Side-chain edits in a minibinder against an Orientia tsutsugamushi (p)ppGpp hydrolase

Target sequence: MIDFYSESLLNKLFETNVRFDTKIDLDKVEKAIFYAQKYHGQQKRDTGELYYTHPLEVARMVGYYSFETDTIITAILHDTLEDTTLTKKRISYEFGKNSAKKIK

Starting binder sequence: NSHKYWSEEEAAEFLHEVAGHMIKNLVRLAKERGQSASLVRKLEAVAKDESLSDDEKLKRNVEVAEKYPDAPEILEAAKDMKQQHKELKEAFQ

Predicted complex (target, then binder):
């Protein structure tokens, strides 16, 4: 089930691809969102919101003018790597070596 | 007290990377939209000026674009980039 934050990010990136004729890979971004949600679970920030919503807000801020799938994925997964059992090896397998290097 | 997931150094590197993309992409956008050679050269000069910080470059891009009323999309993008980068910086705090 797509939540508001995931839908907002994906819609903005779709609009970016259309407006600027860019090639942001929305399937990869959606996959990164899935892993962030899966590995953070119900963790909450000090402000009470779920942990995974902050990375999505960061990703939304960068996606509009950076145009780089790997940079957007880094924003989504950086905290997941730091705080969960998700490994750099798993990221490399799922997203490729370039994405895995940028995340770390 | 909040948990910070990005070290100050990591956040600075990421912000610098994003600013670099924005600055490069404004030049690209100006070229793709067929903007004047004068505007393109001035935006390129800002991008190449190693004496300017990222914040100074983002601000200077707005100042340059303000002088080209026939390029409103470039001015809009420059303003948005500056604002989004500021908000991104605040998100790391």

The target is the (p)ppGpp hydrolase of Orientia tsutsugamushi, or possibly one domain of it. The site runs from target Arg19 and Phe20, across a largely nonpolar stretch containing Met61, Val62, Tyr65 and Phe67, to a polar region around Thr71, His78 and Asp79. The 93-residue binder covers it with helix 1, helix 4 and an N-terminal loop. All structures and outcomes here come from computation, not laboratory measurement. Each trial edits the best binder so far, called the parent, and is compared with it.

Trial 1 changes asparagine 25 to serine in helix 1. The asparagine hydrogen-bonds to the backbone of target Tyr65 and Ser66 and rests against Phe67. The edit is predicted to diminish binding. The variant cannot be placed reliably, but serine is probably too short to make both bonds.

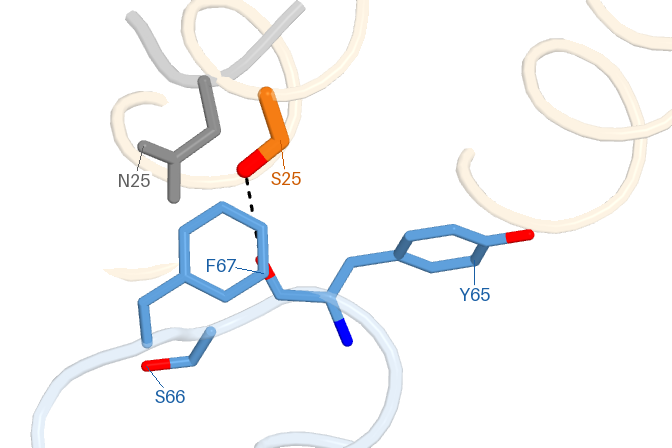
Asparagine 25 (old side chain, gray) to serine (new, orange), with target Tyr65, Ser66 and Phe67 (blue). Only one of the repeated predictions is pictured each time, with dashes for its possible hydrogen bonds; only those that persist from model to model count as bonds in the text.

Trial 2 changes the same backbone-bonding asparagine 25 to phenylalanine. Predicted binding falls sharply, and again the binder's placement is uncertain. A phenyl ring cannot replace the amide's hydrogen bonds and may also crowd the target.

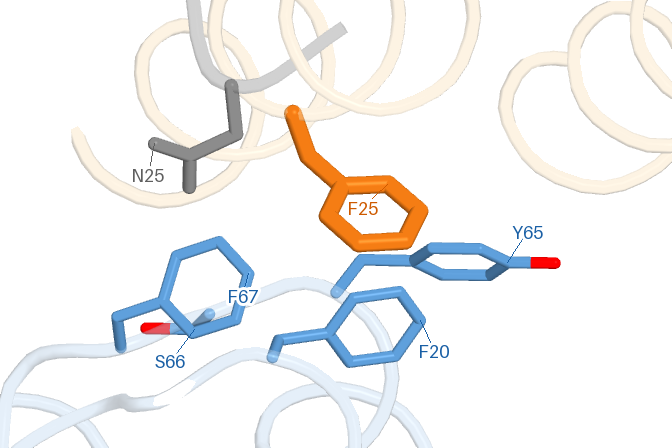
Asparagine 25 to phenylalanine, with target Phe20, Tyr65, Ser66 and Phe67.

In trial 3, the edit is methionine 81 to histidine, where helix 4 lies against target Tyr65. This is predicted to diminish binding greatly. No dependable structure emerges, though a rigid, polar ring plausibly fits poorly in place of a flexible, nonpolar chain.

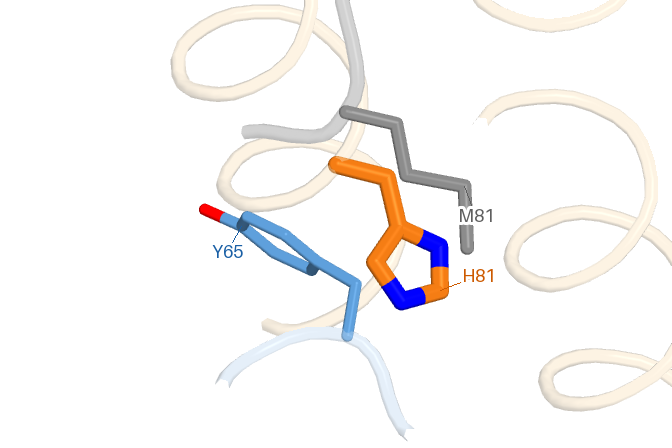
Methionine 81 to histidine, with target Tyr65.

Trial 4 combines tyrosine 5 to arginine in the loop with methionine 22 to isoleucine in helix 1. The tyrosine touches target Asp79 and Asp83, and the methionine touches target Tyr65. Predicted binding is about the same, so the parent stays. Ile22 keeps the contact with Tyr65, whereas Arg5 finds no lasting partner despite a charge that complements the aspartates.

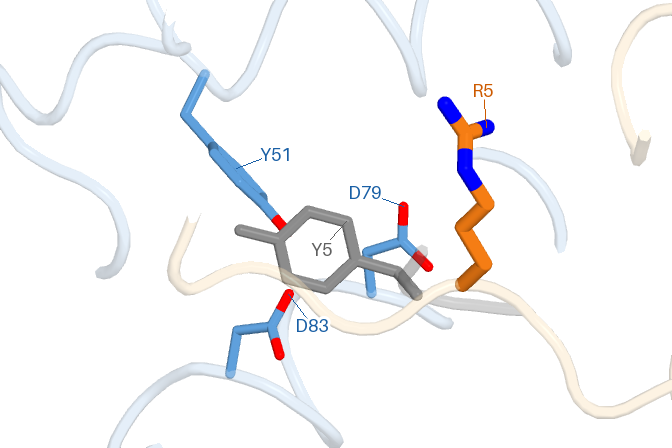
Tyrosine 5 to arginine, with target Tyr51, Asp79 and Asp83.

Trial 5 changes valine 18 to glutamate, where helix 1 meets target Val62. The edit is expected to diminish binding. Glu18 still touches Val62, and binder Gln84 gains contact with target Met61, but binder Glu17 and His21 lose their hydrogen bonds to target Thr71 and Ser66, respectively. A charge in this nonpolar spot probably unsettles its neighbors.

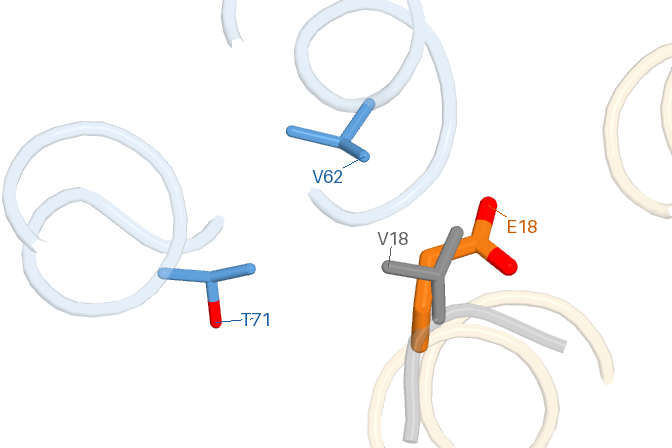
Valine 18 to glutamate, with target Val62 and Thr71.

Trial 6 pairs serine 2 to glutamate with leucine 29 to alanine. The loop serine grazes target Asp46, while the helix 1 leucine leans on target Phe20. Together the edits are predicted to diminish binding, and the new contacts are uncertain. Lost nonpolar packing or repulsion from Asp46 could be responsible, and the trial cannot separate them.

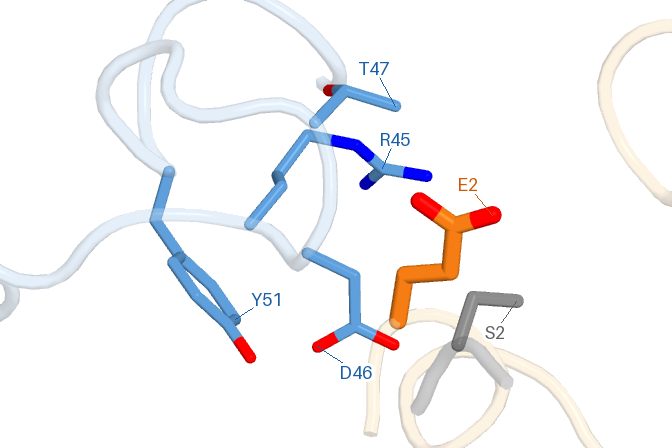
Serine 2 to glutamate, with the variant overlaid on the parent's pose beside target Arg45, Asp46, Thr47 and Tyr51.

Trial 7 changes glutamate 32 to glutamine, at a helix 1 position that only brushes target Phe20. The edit is predicted to boost binding and is carried forward. Gln32 hydrogen-bonds to the backbone of Phe20, and binder Arg28 gains a bond to that of target Asp21. The likely reason is that an amide can donate a hydrogen bond to a backbone carbonyl, which a carboxylate cannot.

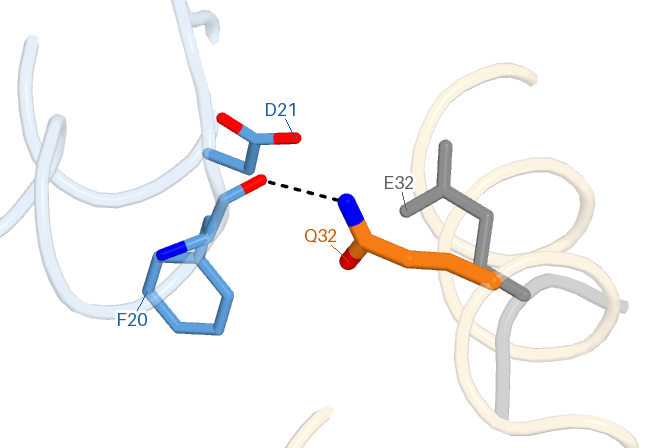
Glutamate 32 to glutamine, with target Phe20 and Asp21.

Trial 8 changes glutamate 87 to glutamine in helix 4, at the fringe of target Met61. Predicted binding holds level, and the parent is retained. The glutamine makes equally little contact, so charge here seems to matter little.

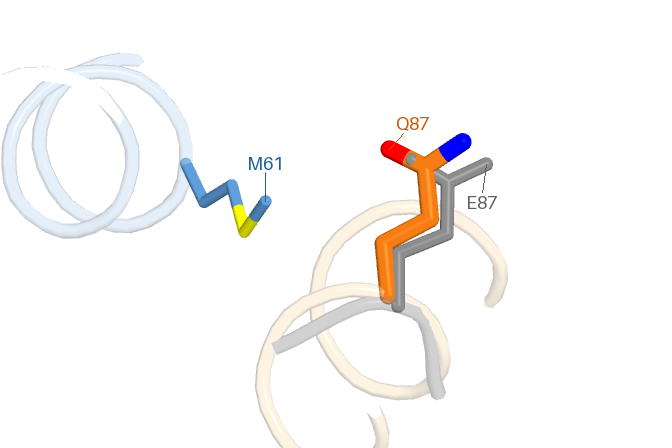
Glutamate 87 to glutamine, with target Met61.

In trial 9, the edit is glutamate 76 to glutamine in helix 4. The glutamate forms a salt bridge with target Arg19 in the starting design but scarcely reaches it in this parent. Computed binding hardly moves, and the edit is set aside. Gln76 has no stable partner, and binder Ala91 loses contact with target Met61, suggesting that both contacts are marginal.

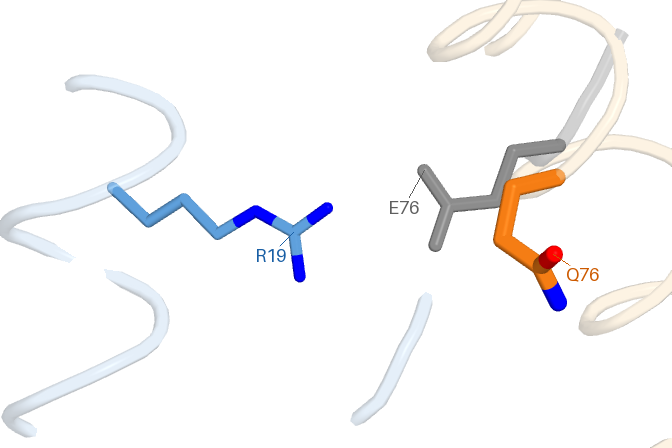
Glutamate 76 to glutamine, with target Arg19.

Trial 10 changes tyrosine 5 to phenylalanine. In this parent the tyrosine lies along target Asp79, Glu82 and Asp83, hydrogen-bonding to the last. With predicted binding essentially unchanged, the parent stays. Phe5 loses the bond but keeps the packing and adds target Tyr51, so the hydroxyl appears dispensable.

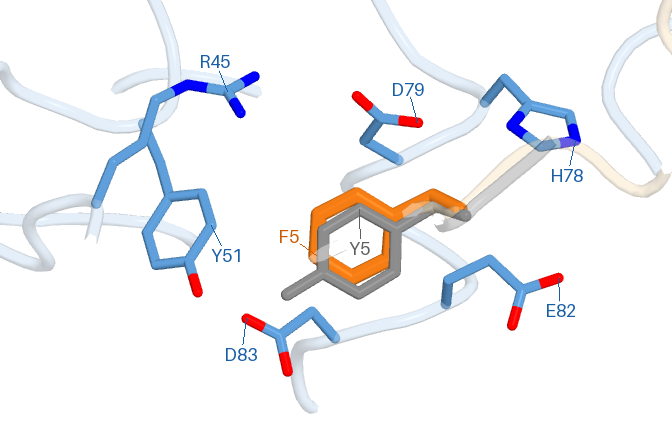
Tyrosine 5 to phenylalanine, with target residues including Tyr51, Asp79, Glu82 and Asp83.

Trial 11 combines tyrosine 5 to valine with tryptophan 6 to lysine. The tyrosine covers that acidic patch, and the tryptophan both touches and hydrogen-bonds to target His78. The pair is predicted to diminish binding severely. Neither new residue holds on to the target, and binder Glu10 loses its bond to His78, as binder Ala91 does its contact with target Met61. Because trial 4 tolerates losing the ring at position 5, the tryptophan edit is the likelier cause, although it is never tested alone.

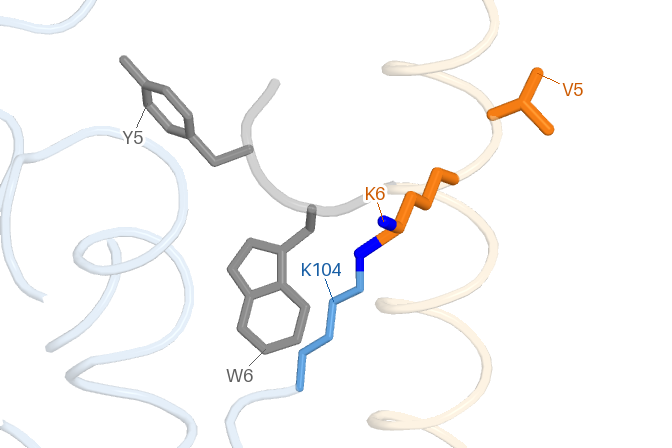
Tyrosine 5 to valine and tryptophan 6 to lysine, with the parent overlaid on the new pose beside target Lys104.

Trial 12 changes histidine 21 to tyrosine in helix 1. The histidine sits among target Ser66, Glu68 and Thr71, hydrogen-bonding to Ser66. Modelled binding diminishes. Tyr21 still touches Ser66 and Glu68 but loses the bond and the Thr71 contact, while the backbone of binder Ser2 gains a bond to target His54. The longer side chain probably misplaces its polar group.

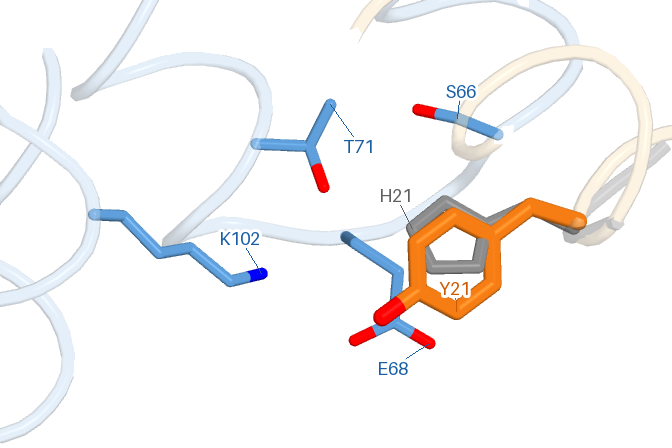
Histidine 21 to tyrosine, with target Ser66, Glu68, Thr71 and Lys102.

Trial 13 changes leucine 88 to tryptophan, where helix 4 nestles against target Met61 and Val62. A large loss of binding is predicted. The complex has no trustworthy arrangement, but the indole may simply be too big for a space that fits leucine.

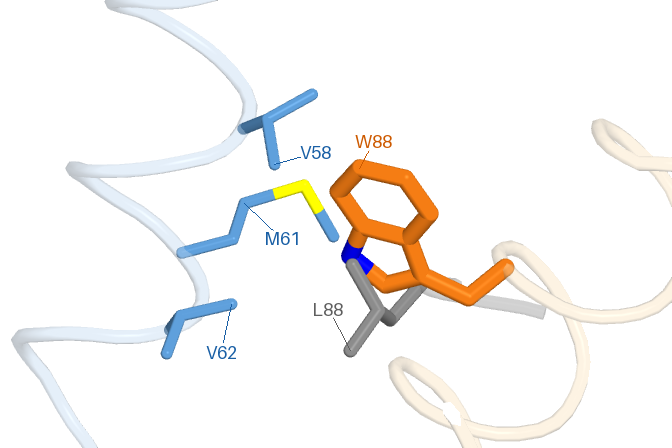
Leucine 88 to tryptophan, with target Val58, Met61 and Val62.

In trial 14, the edit is glutamate 17 to tyrosine in helix 1. The glutamate hydrogen-bonds to target Thr71 and forms a salt bridge with target Lys102. This is predicted to diminish binding greatly. Tyr17 touches both and hydrogen-bonds to Lys102, but the charge pairing is gone, and binder His21 and Arg28 lose their hydrogen bonds to the target. The carboxylate may help position the whole helix.

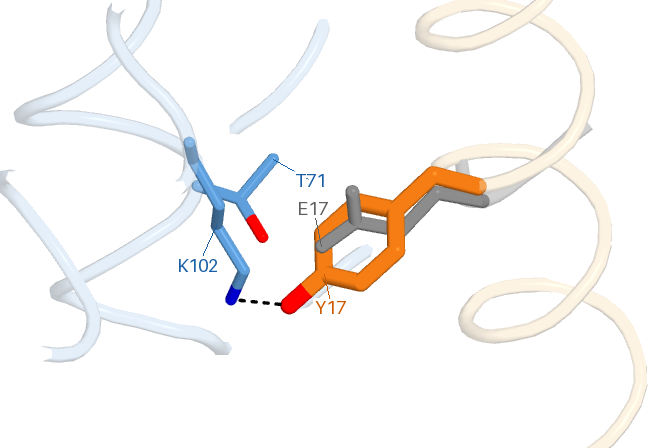
Glutamate 17 to tyrosine, with target Thr71 and Lys102.

Trial 15 changes alanine 77 to isoleucine, at a helix 4 position touching target Tyr65. The edit is expected to boost binding, and the variant becomes the parent. Ile77 reaches target Phe20 as well as Tyr65, and binder Leu29 now meets target Phe67. The larger nonpolar side chain probably fills space that alanine leaves among these rings.

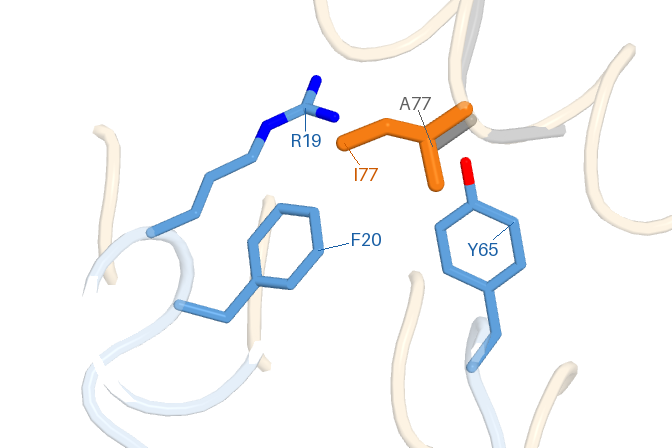
Alanine 77 to isoleucine, with target Arg19, Phe20 and Tyr65.

Trial 16 pairs phenylalanine 14 to tyrosine with leucine 29 to isoleucine, both in helix 1. The phenylalanine contacts target Val62, Thr71 and Thr74, and the leucine contacts target Phe20 and Phe67. The pair is predicted to boost binding, so both edits are kept. Each residue retains its partners, and Tyr14 adds a hydrogen bond to the Thr71 backbone, although binder Met22 parts from target Tyr65. The new bond is a plausible explanation, but neither edit can be credited alone.

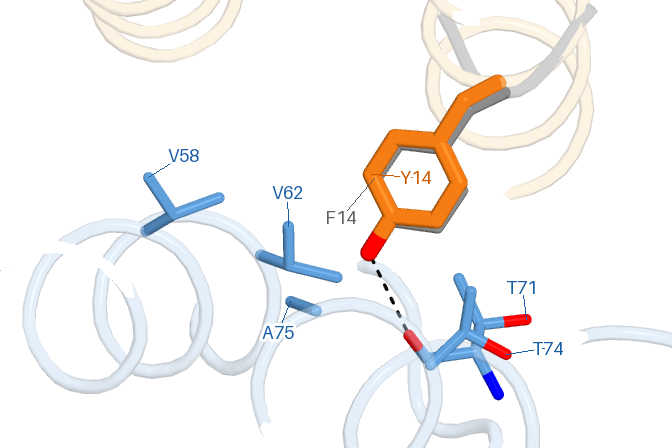
Phenylalanine 14 to tyrosine, with target Val58, Val62, Thr71, Thr74 and Ala75.

Trial 17 changes phenylalanine 92 to leucine, where the end of helix 4 rests on target Val58. Predicted binding is much the same, and the parent stands. Leu92 keeps the contact, which apparently needs no aromatic ring.

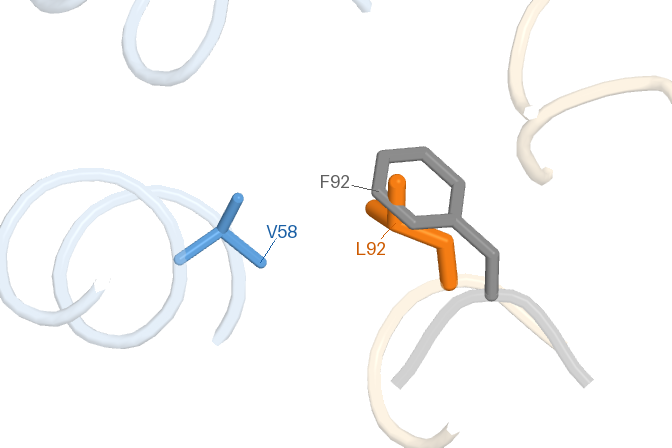
Phenylalanine 92 to leucine, with target Val58.

Trial 18 changes asparagine 1 to serine at the binder's tip, which skims target His54. The edit leaves predicted binding about level and is not kept. Ser1 makes no persistent contact, as might be expected of a mobile chain end.

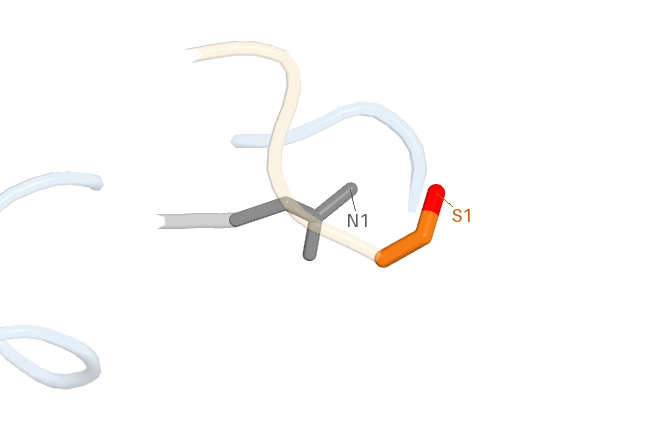
Asparagine 1 to serine, with the parent overlaid on the new pose and no target residue near enough to draw.

Trial 19 changes methionine 81 to tryptophan, at the helix 4 contact with target Tyr65. The edit is predicted to diminish binding. Trp81 reaches target Phe20, Tyr65 and Phe67, and binder His3 and Lys4 gain contacts, but binder Ile77 and Asp80 lose their hold on Tyr65. The bulky ring seems to displace interactions worth more than those it adds.

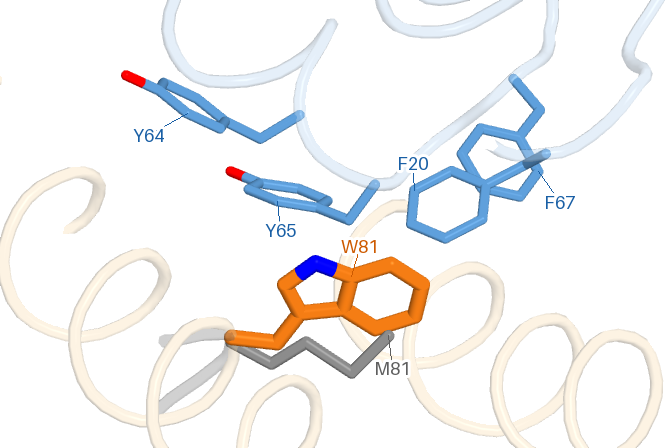
Methionine 81 to tryptophan, with target Phe20, Tyr64, Tyr65 and Phe67.

The best design overall comes from trial 16 and is predicted to bind far better than the start. It carries phenylalanine 14 to tyrosine, leucine 29 to isoleucine, glutamate 32 to glutamine and alanine 77 to isoleucine.

Final binder sequence: NSHKYWSEEEAAEYLHEVAGHMIKNLVRIAKQRGQSASLVRKLEAVAKDESLSDDEKLKRNVEVAEKYPDAPEILEIAKDMKQQHKELKEAFQ

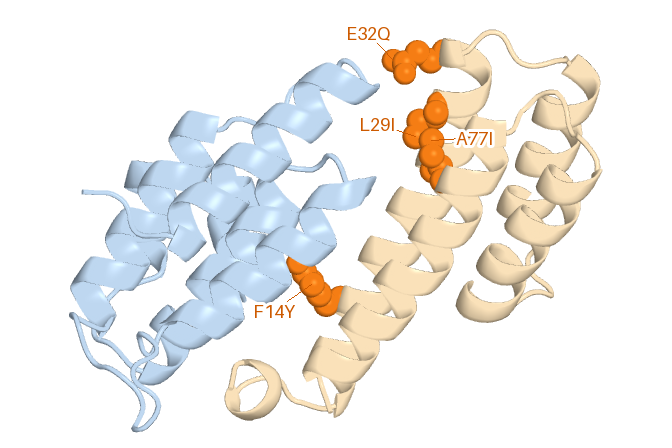
The final complex, with the target pale blue, the binder pale orange and side chains that differ from the start as orange spheres.

Against this target, the predictions favor medium-sized nonpolar side chains at the center of the site. Binder Ile29, Ile77 and Met81 cover the target's Phe20, Tyr65 and Phe67 cluster, while binder Val18 and Leu88 meet the patch at target Met61 and Val62. Around these, they favor polar groups of suitable reach: amides at binder positions 25 and 32 for the target backbone, histidine at 21 for target Ser66, and glutamate at 17 for target Thr71 and Lys102. Binder Trp6 and Tyr14 offer rings that also hydrogen-bond, though their support, like that for Ile29, comes only from paired edits.

The predictions disfavor histidine or tryptophan at binder position 81, tryptophan at 88, an acid at 18, tyrosine at 17 or 21, loss of the amide at 25, and removal of both loop aromatics. Binder positions 1, 5, 76, 87 and 92 accept conservative edits with little predicted effect.